# Recognizing a proline pair on a mannose-6-phosphate isomerase domain

A loop proline, the second of two in a row, was the landmark of this site, offering a nonpolar ring for packing and a backbone carbonyl for hydrogen bonding. It belonged to the target, a mannose-6-phosphate isomerase type II C-terminal domain-containing protein, which was paired with an 85-residue minibinder.

Target sequence: MEVFDFNKIKAHPYNERNKNVLHSQDNFKVRIIKLPPNGNMPQCEMKSSVIFYIIKGMAQVTIDKEQKIVKEGQCLITKPAMLSLRTEEGVKIMAVQIELSHKECA

Starting binder sequence: GKRRQIRRVFVKIQALLEKAAGEDKKYRLFLEYFLEIKEDNEAGDDLEDIYGETAEALNNFAEYKPKKAGTAYELIRQLKRIMAQ

On the binder's helix 2, Leu29, Phe30 and Tyr33 gathered around that proline, target Pro37, while Glu36 and Asp40 paired with target lysines. Helix 3 ran from target His12 and Pro13 past Pro36 to Asn38.

Every structure and outcome described here was predicted by computation, not measured. Each variant was made from and compared with the parent, meaning the best design up to that point, and all edits were to the binder.

## Around the target's Pro37 and Asn38

The first variant was Tyr33→Trp + Gly52→Trp + Asn60→Phe. Tyr33 had rested on target Lys34, Pro36 and Pro37, Gly52 had grazed Pro13, and Asn60 had lain against Asn38 while hydrogen-bonding to the Pro37 backbone. The combination was expected to hurt. No reliable pose emerged, perhaps because the larger rings crowded the site.

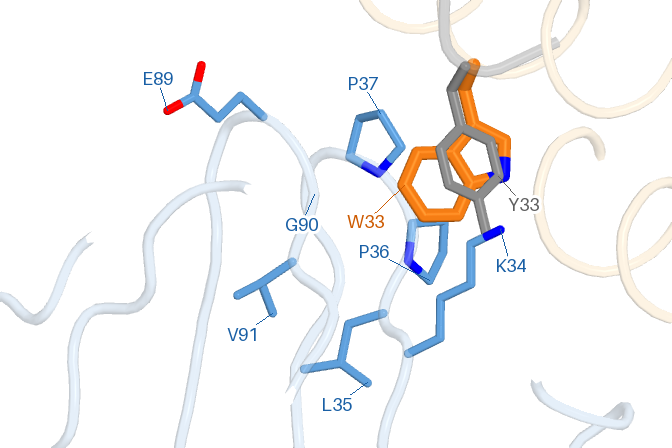
Tyr33→Trp beside target Lys34 to Pro37, with the old side chain gray, the new one orange and target residues blue. Here and below, any dashes link polar atoms that lie close in one sampled model; the description keeps to bonds found in a majority of the models.

Leu29→Phe + Asn60→Asp changed the same asparagine and a leucine that had touched target Pro37, Glu88 and Glu89. These edits were also expected to hurt, and the binder's placement became uncertain. An aspartate side chain normally cannot donate a hydrogen bond to a carbonyl, which may have contributed.

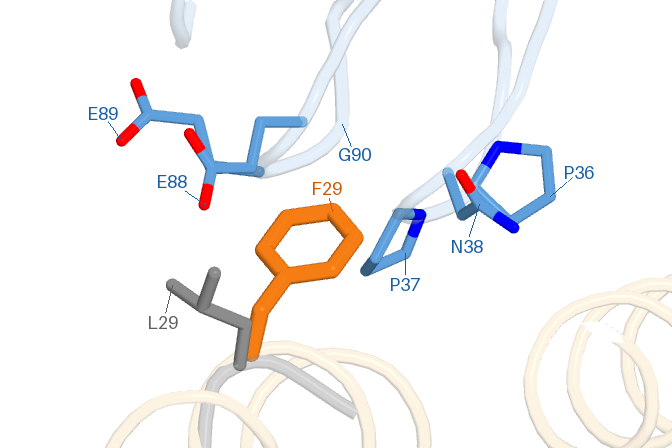
Leu29→Phe, overlaid on the parent's pose, near target Pro37, Glu88 and Glu89.

In Tyr33→Glu + Glu56→Val, both original residues had leaned on target Pro36, with the tyrosine also covering Lys34 and Pro37. The prediction was that the pair would hurt. The complex could not be modelled with confidence, though a carboxylate seemed a poor substitute for a ring over prolines.

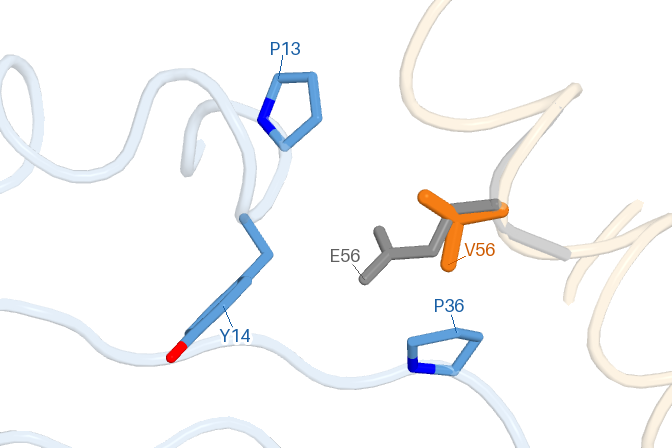
Glu56→Val, overlaid on the parent's pose, near target Pro13, Tyr14 and Pro36.

Tyr64→Lys replaced a helix 3 ring that had lain against target Asn38. This edit was expected to help and was carried forward. The lysine only brushed target Asn38 and Glu88, so attraction to the glutamate's negative charge was a likelier explanation than packing.

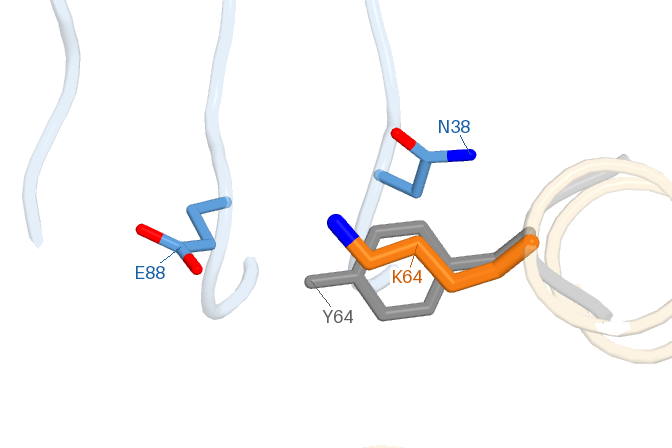
Tyr64→Lys with target Asn38 and Glu88.

Phe30→Ser altered the helix 2 residue covering target Pro37 and Asn38. On its own, it was expected to hurt badly, and it left no dependable pose. A small, polar serine probably could not replace the nonpolar surface that the ring had buried.

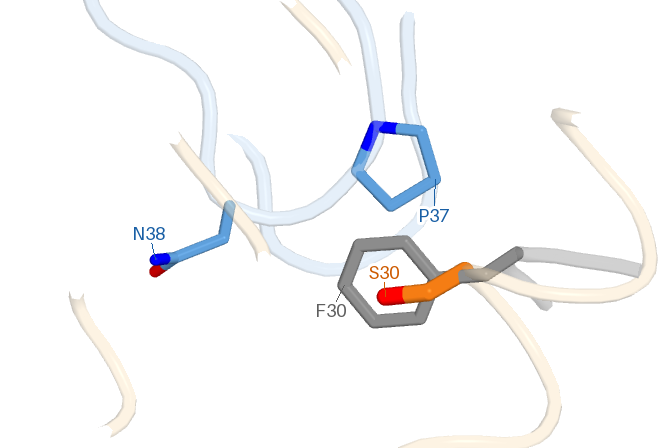
Phe30→Ser with target Pro37 and Asn38.

## The target's Lys10 loop and the interface rim

Asp40→Gly + Asp45→Glu + Glu63→Arg involved Asp40, which had formed a salt bridge with target Lys10, the loop residue Asp45, which had skimmed that lysine, and Glu63, which had skimmed target Asn38. Together the edits were expected to hurt. Glu45 took up a bridge to Lys10 and Arg63 hydrogen-bonded to the Asn38 backbone, but Gly40 held no lasting contact. The gains apparently did not offset the loss, and glycine may also have loosened helix 2.

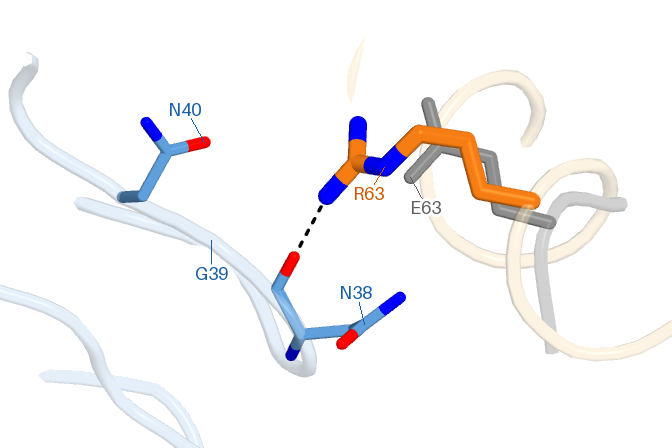
Glu63→Arg with target Asn38, Gly39 and Asn40.

Leu29→Pro + Glu53→Thr replaced a leucine resting on target Pro37 and Glu89 and a helix 3 glutamate paired with target Lys34. The variant was expected to help greatly and became the parent. Pro29 kept the leucine's partners, and Thr53 just reached target Pro13. Elsewhere, binder Glu36 gained a salt bridge to Lys34, and binder Glu56 a hydrogen bond to the backbone of target Tyr14. The benefit may have come from this rearrangement, although neither edit could be credited alone.

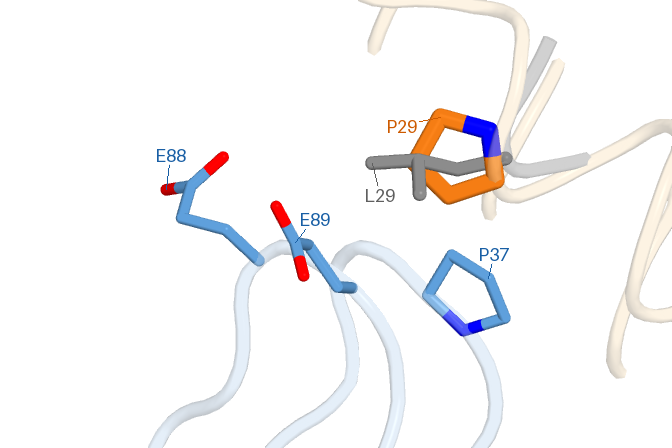
Leu29→Pro with target Pro37, Glu88 and Glu89.

Asp49→Gln + Glu63→Thr changed widely spaced positions on helix 3, where Asp49 had hydrogen-bonded to target His12 and Glu63 had grazed Asn38. Expected to help, both edits were kept. Gln49 lay against target Lys10 and His12 and hydrogen-bonded to the backbones of Lys10 and Ala11, plausibly because an amide can donate hydrogen bonds. Thr63 stayed peripheral, while binder Lys64 settled against Asn38.

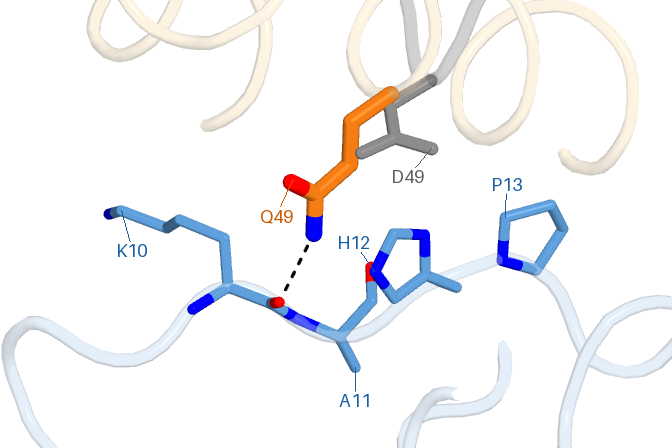
Asp49→Gln with target Lys10, Ala11, His12 and Pro13.

Asp45→Ser removed a charge from the binder loop, which had only brushed target Lys10. It was expected to make little difference, and the parent stayed. Serine's contact was just as faint, suggesting that the aspartate had contributed little.

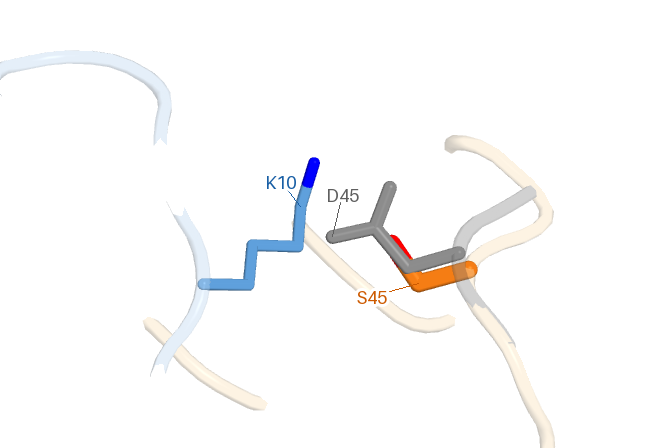
Asp45→Ser with target Lys10.

## Between the target's Pro13 and Pro36

Gln49→Glu + Glu56→Asn altered the glutamine bonded to the target's Lys10 and Ala11 backbones and the glutamate that touched Pro13 and Pro36 while bonding to the Tyr14 backbone. This pair was expected to hurt severely. No trustworthy pose remained, so it could only be inferred that these backbone hydrogen bonds had suffered.

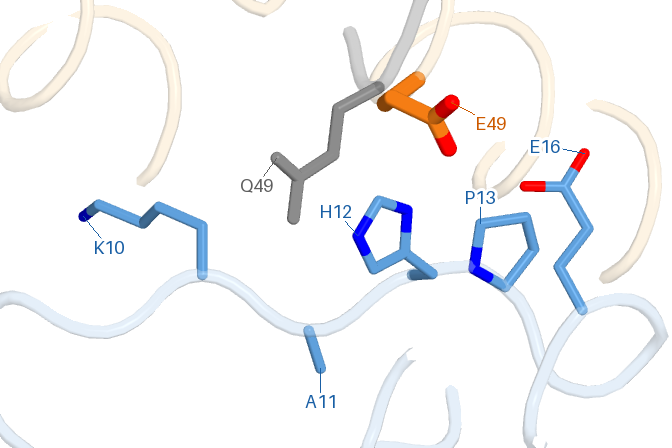
Gln49→Glu, overlaid on the parent's pose, near target Lys10 to Pro13 and Glu16.

Next came Glu36→Thr + Asp45→Tyr + Thr53→Leu. Glu36 had bridged target Lys34 and Lys56, whereas Asp45 had only grazed Lys10, and Thr53 had grazed Ala11 and Pro13. The set was expected to hurt greatly, and the binder could not be placed reliably. Loss of the salt bridges was a plausible cause, but so was the added bulk.

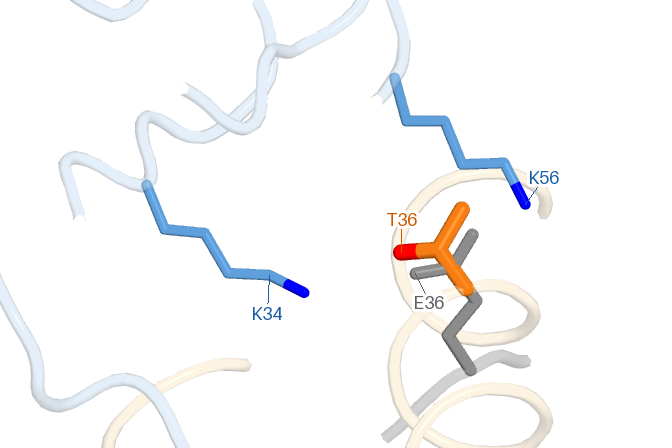
Glu36→Thr with target Lys34 and Lys56.

Glu56→Asp shortened the side chain that reached between target Pro13 and Pro36 to the Tyr14 backbone. Although it preserved the charge, the edit was expected to hurt badly. Asp56 still touched the prolines but missed the hydrogen bond, and binder Asn60 lost its bonds to the backbones of target Pro37 and Asn38. Glutamate's extra methylene appeared to provide the reach that seated helix 3.

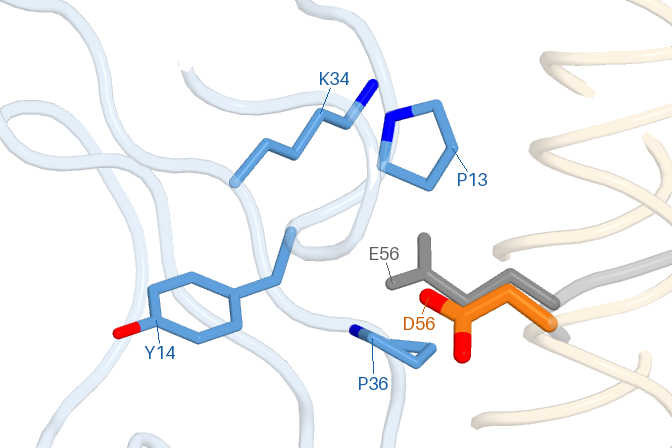
Glu56→Asp with target Pro13, Tyr14, Lys34 and Pro36.

Tyr33→Phe + Lys64→Tyr took the hydroxyl from the ring over target Lys34, Pro36 and Pro37, and replaced a lysine that by now touched Asn38 and paired with Glu88. The change was expected to hurt. Phe33 kept the packing and added target Leu35, while Tyr64 retained only Asn38. The missing salt bridge fitted the earlier preference for lysine, though a role for the hydroxyl was not excluded.

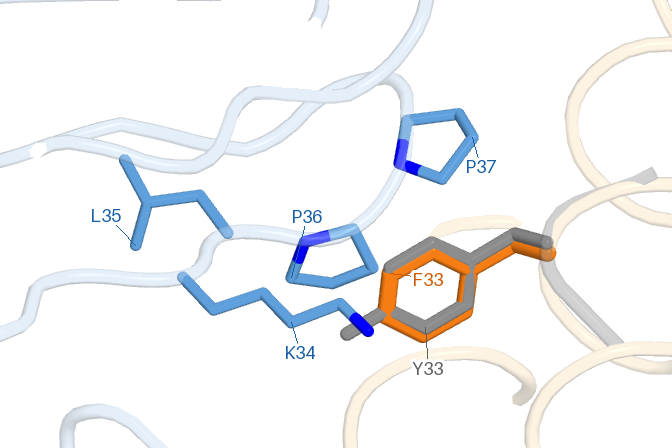
Tyr33→Phe with target Lys34, Leu35, Pro36 and Pro37.

Glu36→Gly + Glu56→Leu exchanged the glutamate bridging target Lys34 and Lys56 and the one bonded to the Tyr14 backbone. Predictions had this hurting severely. Gly36 made no stable contact, and Leu56 held only target Pro36. Binder Gln49 also lost its packing against Lys10, and Asn60 and Lys64 lost contacts with Asn38, as though the interface had loosened at both ends.

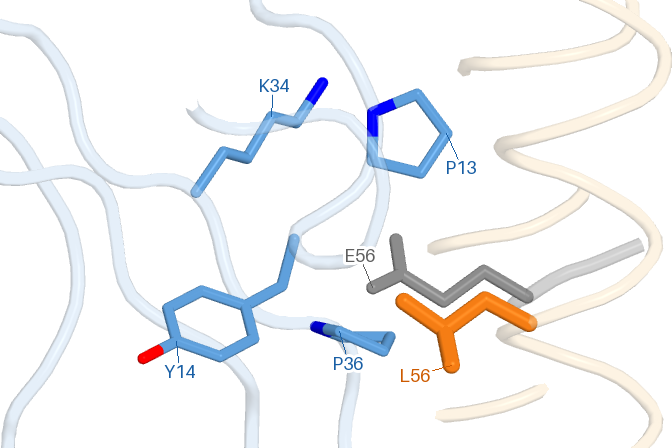
Glu56→Leu with target Pro13, Tyr14, Lys34 and Pro36.

## Along the faces of helices 2 and 3

In Asp45→Glu + Gln49→Tyr + Asn60→Trp, the aspartate had skimmed target Lys10, the glutamine had bonded to the Lys10 and Ala11 backbones, and the asparagine to those of Pro37 and Asn38. The trio was expected to help and passed into the parent. Glu45 lay against Lys10, and Tyr49 against Lys10 and Ala11. Trp60 spread over target Pro36, Asn38, Gly39 and Asn40, keeping a hydrogen bond from its own backbone to Asn38. Broader packing seemingly outweighed the lost side-chain hydrogen bonds and the loss of binder Glu36's bridge to target Lys34, but no edit was isolated.

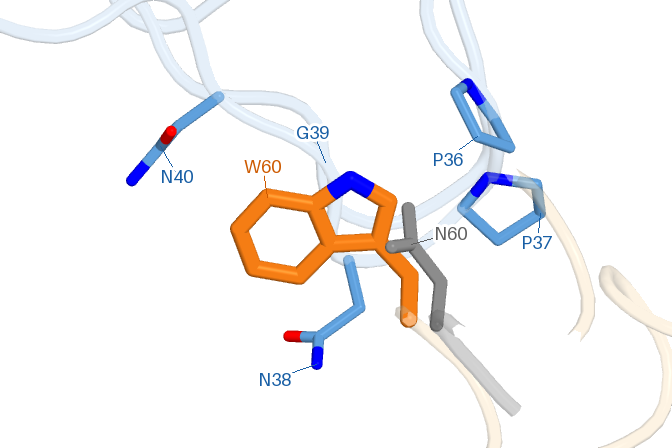
Asn60→Trp with target Pro36 to Asn40.

Glu56→Phe put a ring where glutamate had met target Pro13, Pro36 and the Tyr14 backbone. It was expected to hurt greatly and yielded no credible pose. Phenylalanine could not accept the hydrogen bond and may have been too wide for the space.

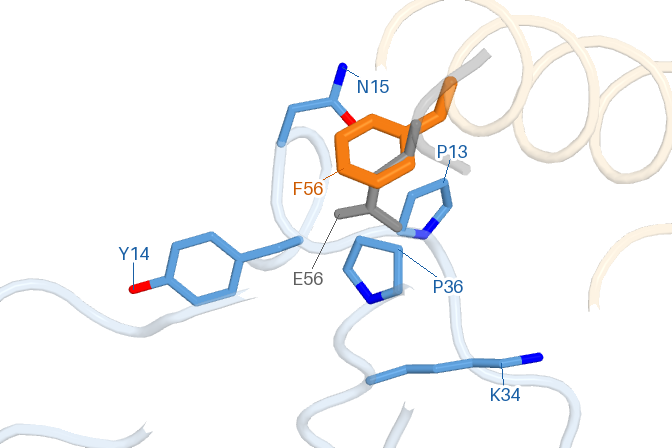
Glu56→Phe with target Pro13, Tyr14, Asn15 and Pro36.

Glu36→Asp + Gly52→Tyr + Thr63→Ile changed the partner of target Lys56 and helix 3 residues in glancing contact with Pro13 and Asn38, respectively. The result was expected to hurt badly. Asp36 kept the salt bridge, Ile63 stayed marginal, and Tyr52 met target Pro13 and Glu16. However, binder Tyr33 lost target Leu35 and binder Tyr49 lost Ala11, so the new ring may have wedged the surfaces apart.

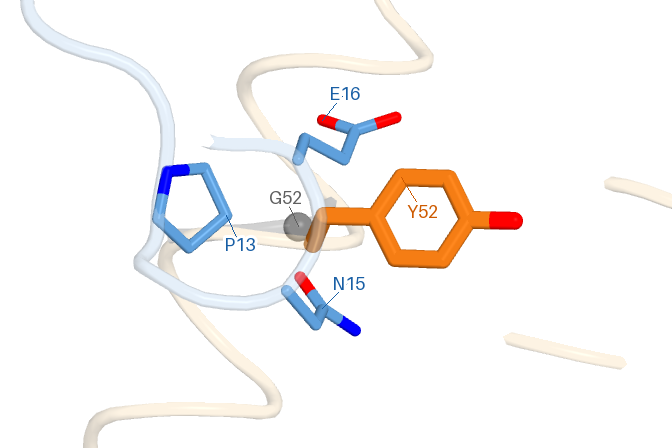
Gly52→Tyr with target Pro13, Asn15 and Glu16.

Tyr33→Leu replaced the ring spanning target Lys34 through Pro37 with a branched side chain. This was expected to hurt. Leu33 reached only the prolines, and binder Phe30, Glu45 and Tyr49 lost their packing against target Asn38, Lys10 and Ala11, respectively, although Glu36 regained its bridge to Lys34. The position seemed to need the breadth of a ring as well as nonpolar character.

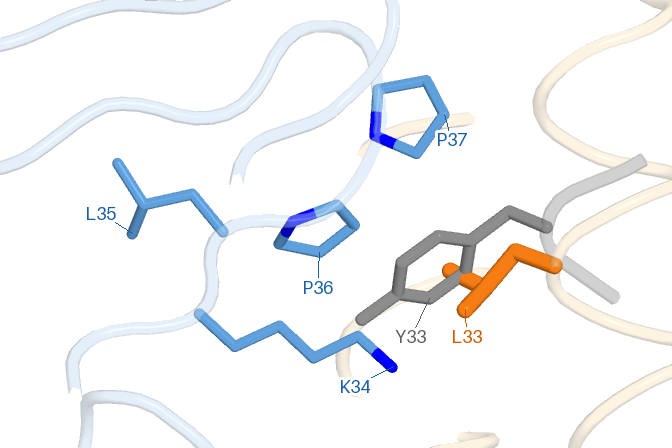
Tyr33→Leu with target Lys34, Leu35, Pro36 and Pro37.

## The interface as a whole

The best design carried Leu29→Pro + Asp45→Glu + Asp49→Tyr + Glu53→Thr + Asn60→Trp + Glu63→Thr + Tyr64→Lys. It was predicted to be far better than the start, with a confidently modelled interface.

Final binder sequence: GKRRQIRRVFVKIQALLEKAAGEDKKYRPFLEYFLEIKEDNEAGEDLEYIYGTTAEALNWFATKKPKKAGTAYELIRQLKRIMAQ

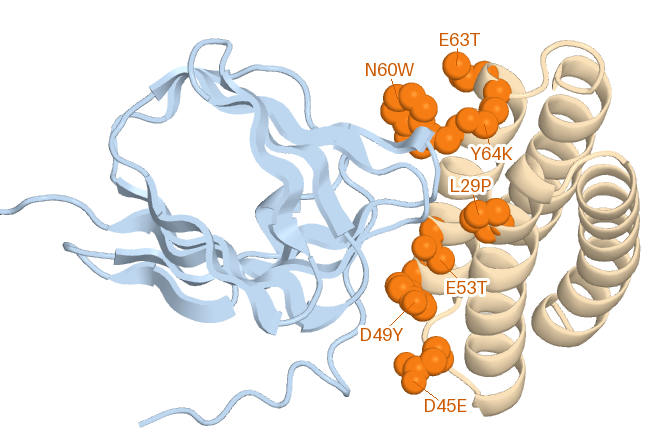
The final complex, with the target pale blue, the binder pale orange and side chains that differ from the start as orange spheres.

The predictions favored a binder that surrounded target Pro36, Pro37 and Asn38 with rings. Phe30 and Tyr33 had support from single edits, while Pro29 and Trp60 arrived in favorable combinations, as did Glu45 and Tyr49 beside target Lys10. The clearest polar preference was for binder Glu56, long enough to reach the target's Tyr14 backbone. Complementary charges lined the edges, with binder Glu36, Asp40 and Lys64 facing target Lys56, Lys10 and Glu88, respectively.

The predictions disfavored shortening binder Glu56 or making it nonpolar, giving up the rings at 30 and 33, and placing tyrosine at 64. Less directly, since these changes came only in combinations, they also argued against removing the acids at 36 and 40 or putting a large ring at 52.